User: The target is the RNA chaperone Hfq from Chromobacterium: MQNHTQAGQHRFKGHDAVLARAQDAKKEIALRLMDGTYVSGVIVARDRYTISLRAPSKGVWIYYKSAICGFSVAE

The starting minibinder is: MTEMEMVILHTVAVADRLARQGLVLGYKITVEVDKKGDELFELKIRGVRGVRLDYRATNPTLAQVDSALQDFERRVRQ

The predicted pose of the binder on its target:
Amino acid sequence: MQNHTQAGQHRFKGHDAVLARAQDAKKEIALRLMDGTYVSGVIVARDRYTISLRAPSKGVWIYYKSAICGFSVAE
Amino acid sequence: MTEMEMVILHTVAVADRLARQGLVLGYKITVEVDKKGDELFELKIRGVRGVRLDYRATNPTLAQVDSALQDFERRVRQ
Repeated sequence: MQNHTQAGQHRFKGHDAVLARAQDAKKEIALRLMDGTYVSGVIVARDRYTISLRAPSKGVWIYYKSAICGFSVAE
Repeated sequence: MTEMEMVILHTVAVADRLARQGLVLGYKITVEVDKKGDELFELKIRGVRGVRLDYRATNPTLAQVDSALQDFERRVRQ
């Protein structure tokens, strides 16, 4: 099966500049995951394949970009 | 390389592999060291379809953590 049938992996590659600015500004973001749920926090690290979010009640979670279907940035 | 370092590297390698197969959304690893030098390891993995691993142990061995990861993999592949 081609990668196109796996949820969300390749669609999240064009937004790195927006994520970099949100990280620099320490803004809260929300990620929509491929299971339809949302997770939120402040970006504390990013690499080619992952985004790490800190949230007060959850600590630091590492999310795979392949599992992210969308995001929003708080003002 | 210490046992905890091997545990962490193995855990990340397994999570990365399962994520490449579309099975894992994310994970959290925490290690806390108490006054006696004991290491509390906490591992959480979110898989697809609500399948989760929640593992917590003091001074775990690689074999113990690998057993938990194998059980998680079986569950997430169902």

Where do they meet?

Expert: The binder's first strand pairs with the target strand carrying Trp61 to Tyr64. Its first helix also reaches target Tyr64, while Lys44 and Arg46 on its second strand rest against target Trp61. All structures and binding changes here are computed, not measured.

User: Would L25E disrupt binding?

Expert: Yes, severely, according to the prediction. Binder Leu25 packs against target Leu33, Met34, Asp35 and Ala67, and forms a backbone hydrogen bond with Tyr64. With glutamate, the binder shifts to another pose where this residue only grazes target Glu75. The largely nonpolar patch probably cannot accommodate a charge.

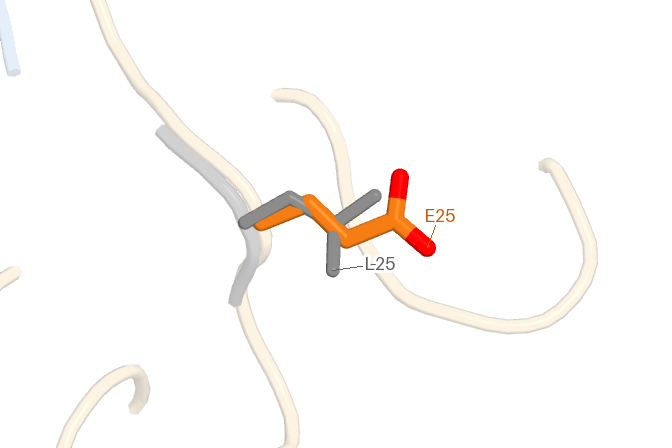
L25E with the old binder laid onto the new pose, old side chain gray and new orange; target residues, otherwise blue, are too distant to draw. Throughout, dashed lines are the polar contacts of just the one model drawn; only those that persist from model to model count as bonds in the text.

User: I only want substitutions that improve binding. Does Y27L qualify?

Expert: It doesn't; predicted binding drops sharply. Leucine keeps the backbone hydrogen bond to target Ile62 but loses the tyrosine's packing on Ile62 and Tyr64. Binder Asp16 also loses its backbone bond to Tyr64, suggesting that the ring supports neighboring contacts.

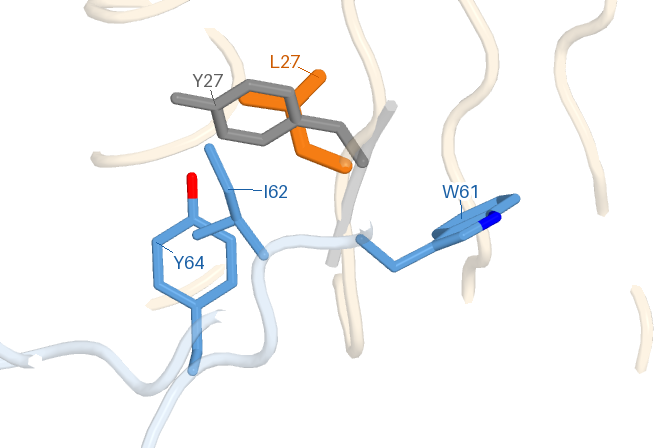
Y27L beside target Trp61, Ile62 and Tyr64.

User: Does binding survive G26A intact?

Expert: Yes, and it is predicted to improve. Binder Gly26 only brushes the target strand, whereas alanine packs against Trp61 and Tyr63. Its methyl group likely fills a small gap, and may also steady the binder's strand. This candidate becomes the current lead.

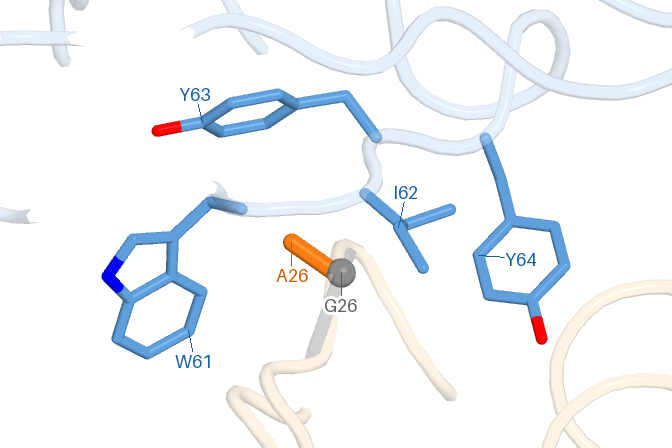
G26A beside target Trp61, Ile62, Tyr63 and Tyr64.

User: Would V24R make that lead a stronger or weaker binder?

Expert: Much weaker, in the model. Valine, in the binder loop before the first strand, packs on target Tyr64. Arginine finds no lasting contact, and the pose changes. A long, charged side chain seems a poor replacement for compact nonpolar packing.

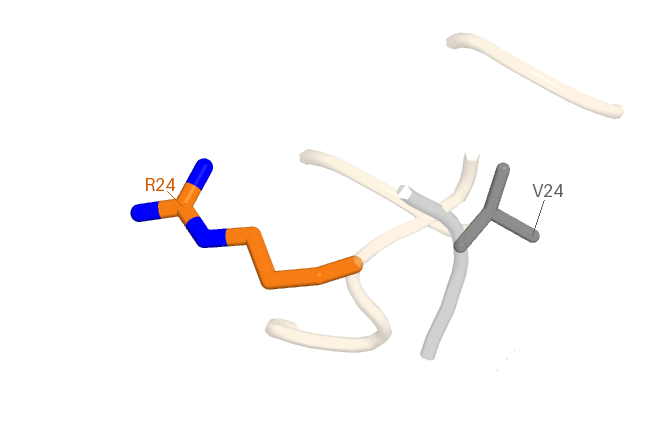
V24R with the old binder laid onto the new pose and no target residue in range.

User: Would K28S disrupt binding?

Expert: No, predicted binding looks undisturbed. Binder Lys28, on the first strand, hydrogen-bonds to the backbone of target Lys58. Serine bonds to the Val60 backbone instead, and both pack on Trp61, so the positive charge appears dispensable. The current lead stays.

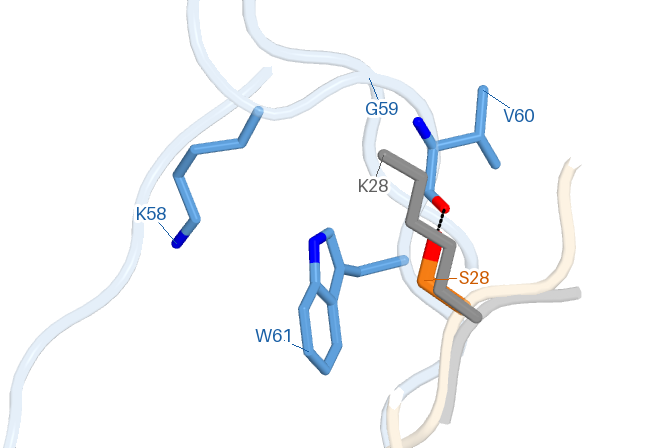
K28S beside target Lys58, Gly59, Val60 and Trp61.

User: Does K28D qualify as an improvement?

Expert: It doesn't; computed binding falls steeply. No reliable pose emerges, so there are no new contacts to compare with lysine's. A carboxylate might sit badly near the target's backbone oxygens and Trp61 ring, but that is conjecture.

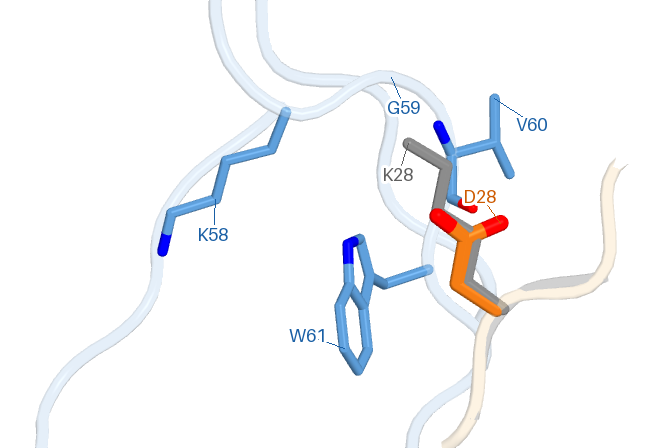
K28D with target Lys58, Gly59, Val60 and Trp61.

User: Does binding survive A26D intact?

Expert: No, it is predicted to weaken greatly. The alanine's packing on target Trp61 and Tyr63 disappears, and in a changed pose aspartate merely skims target Glu75. A space that suits a methyl group is probably too tight or too nonpolar for a carboxylate.

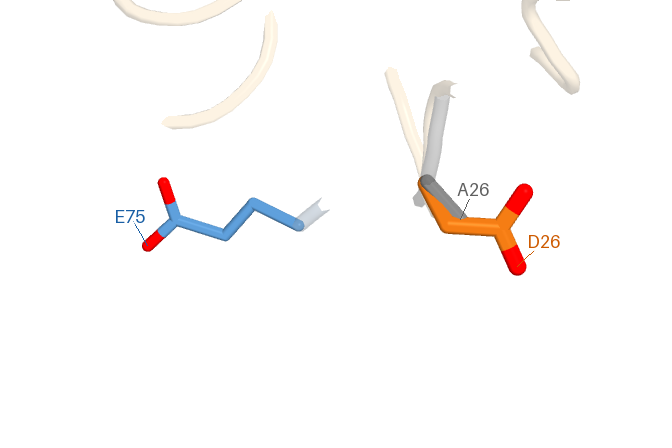
A26D near target Glu75, with the old binder laid onto the new pose.

User: With K28L, would you expect a stronger or weaker binder?

Expert: Stronger, by prediction. Leucine gives up lysine's hydrogen bond to target Lys58 but packs on Gly59 as well as Trp61. Since serine changes little and aspartate fares badly, nonpolar coverage seems more useful here than a polar contact. This candidate is now the current lead, carrying G26A+K28L.

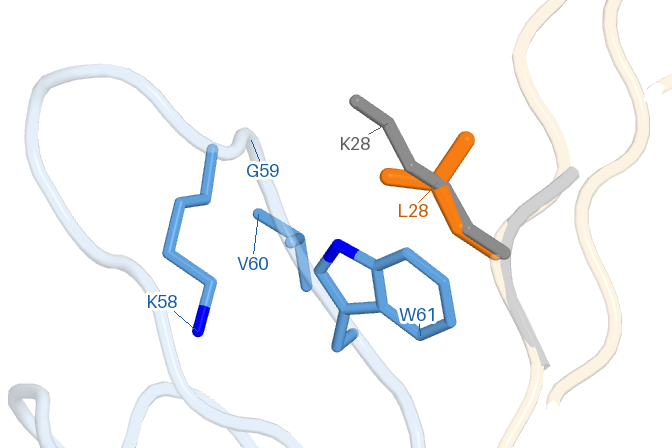
K28L beside target Lys58, Gly59, Val60 and Trp61.

User: Would E42R disrupt binding?

Expert: Yes, modelled binding weakens. Neither glutamate nor arginine at this position on the binder's second strand holds a target contact, so contacts don't explain the loss. The charge reversal could act indirectly.

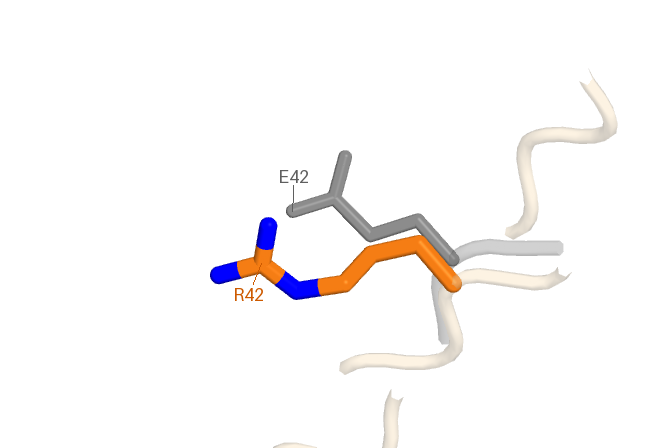
E42R, with no target residue near enough to draw.

User: Does I45V make the cut as an improvement?

Expert: It doesn't; predicted binding is flat. This second-strand binder residue makes no persistent target contact in either form. Both side chains are branched and suit strands, which may explain the tolerance.

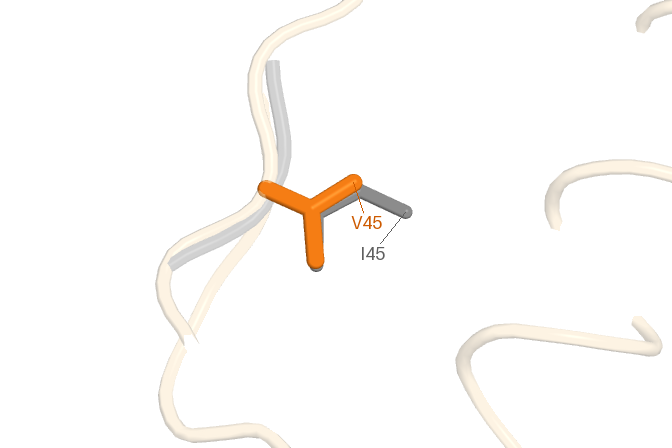
I45V, with no target residue in range.

User: Does binding survive T30I intact?

Expert: Yes, it is predicted to stay about level. Threonine, on the binder's first strand, has no steady target contact, while isoleucine packs on target Lys58 and Gly59. Binder Glu32 also gains packing and a salt bridge with Lys58. These peripheral additions apparently count for little, and the current lead is unchanged.

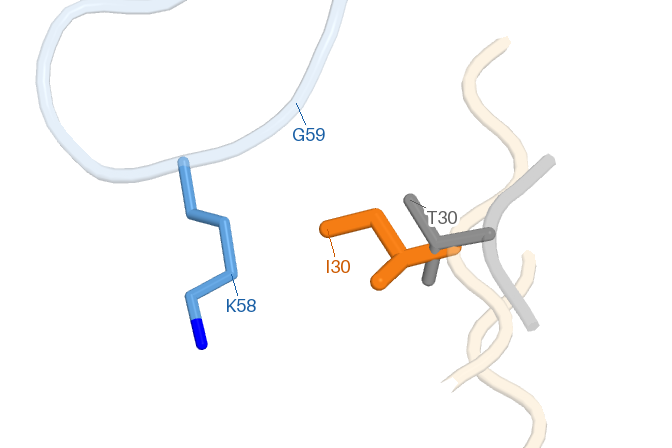
T30I beside target Lys58 and Gly59.

User: Would D16E give a stronger or weaker binder?

Expert: Far weaker, the model predicts. Asp16, on the binder's first helix, hydrogen-bonds to target Tyr64 through both backbone and side chain. Glutamate keeps only the backbone bond, and binder Ala15 loses its own backbone bond to Tyr64. The charge is unchanged, so the extra methylene likely spoils a precise geometry.

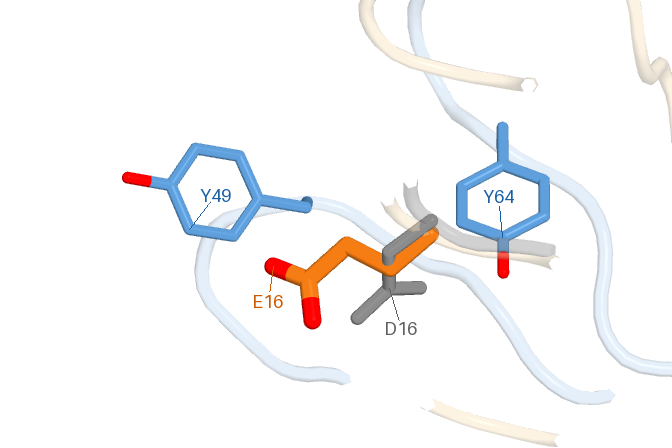
D16E beside target Tyr49 and Tyr64.

User: Would A13S disrupt binding?

Expert: No, computed binding is much the same. Neither side chain at this spot on the binder's first helix engages the target steadily, so the added hydroxyl seems to matter little.

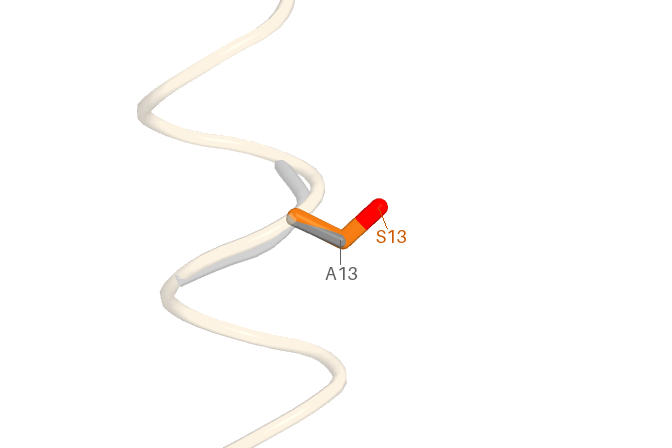
A13S, with no target residue close enough to show.

User: Does R74K count as an improvement?

Expert: It doesn't; expected binding holds level. The substitution preserves a positive charge on the binder's second helix, and neither residue maintains contact with the target.

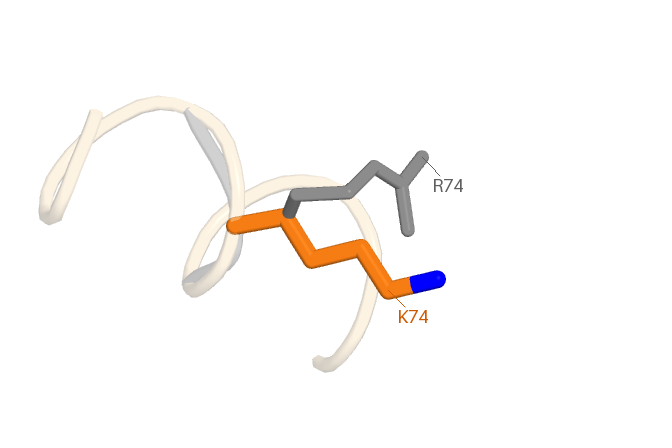
R74K with the old binder laid onto the new pose and no target residue in range.

User: Does binding survive Y27W intact?

Expert: Yes, intact in the prediction, though no better. Tryptophan preserves the backbone bond to target Ile62 and the packing on Ile62 and Tyr64, and adds a hydrogen bond to Tyr64. Set beside leucine's result, this suggests that a broad aromatic ring is what matters. The current lead keeps tyrosine.

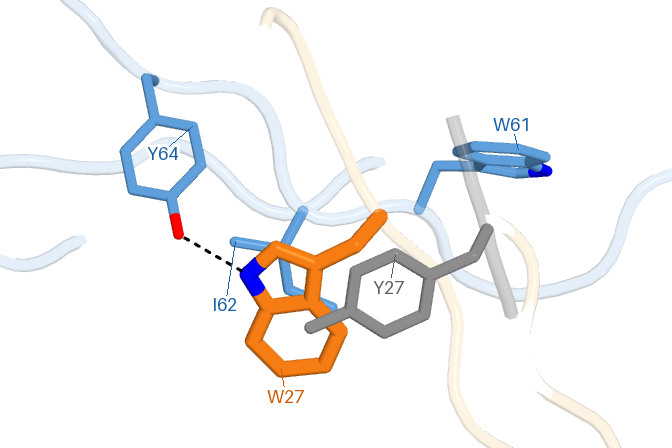
Y27W beside target Trp61, Ile62 and Tyr64.

User: Would you call the I8K candidate a stronger or weaker binder?

Expert: Stronger, as modelled. Neither isoleucine nor lysine at this position on the binder's first helix keeps a target contact, so the contacts leave the gain unexplained. I8K joins G26A+K28L in the current lead.

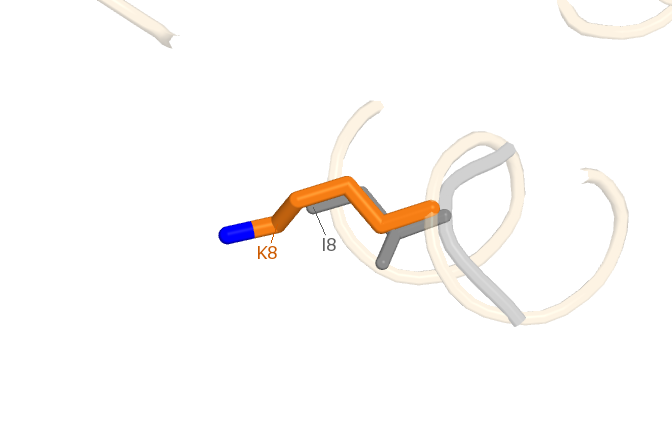
I8K, with no target residue near enough to draw.

User: Would D16P disrupt binding?

Expert: Yes, predicted binding suffers badly. Proline makes only glancing contact with target Tyr64, losing both of aspartate's hydrogen bonds, and binder Ala15 loses its bond too. Proline may distort the helix, but as with glutamate, the likely common problem is a broken hydrogen-bond network around Tyr64.

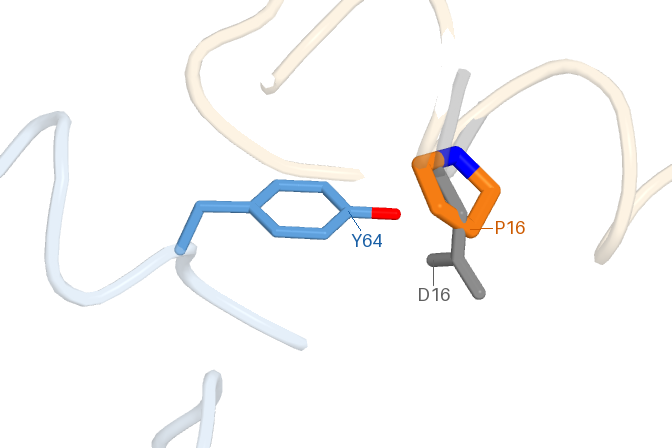
D16P beside target Tyr64.

User: Which design comes out best overall?

Expert: The one carrying I8K+G26A+K28L, which has a confidently modelled interface and is predicted to bind far better than the start: MTEMEMVKLHTVAVADRLARQGLVLAYLITVEVDKKGDELFELKIRGVRGVRLDYRATNPTLAQVDSALQDFERRVRQ

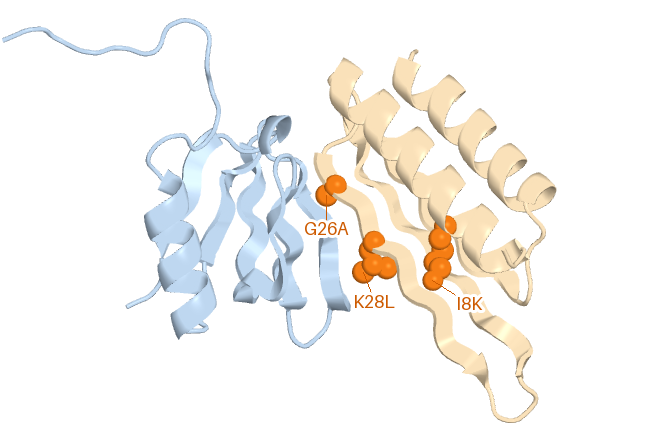
The final complex, with the target pale blue, the binder pale orange and side chains that differ from the start as orange spheres.

User: What does this target want from a binder?

Expert: The predictions favor a strand paired through binder positions 25 and 27 to target Tyr64 and Ile62, lined with nonpolar side chains. That means leucine at 25 against target Met34, Asp35 and Ala67, and alanine at 26 against Trp61 and Tyr63. Position 27 suits tyrosine or tryptophan, and 28 suits leucine, covering target Gly59 to Trp61.

Around target Tyr64, they favor valine at binder position 24 and aspartate at 16, with Ala15 and Ala19 alongside. Binder Lys44 and Arg46 pack on target Trp61, and Arg46 also forms a salt bridge with Asp35 and a hydrogen bond with Thr37, though neither binder position is varied here. Away from the interface, lysine at 8 is favored and arginine at 42 is not, for unclear reasons.

The predictions argue against acidic residues at binder positions 25, 26 and 28, arginine at 24, leucine at 27, and glutamate or proline at 16.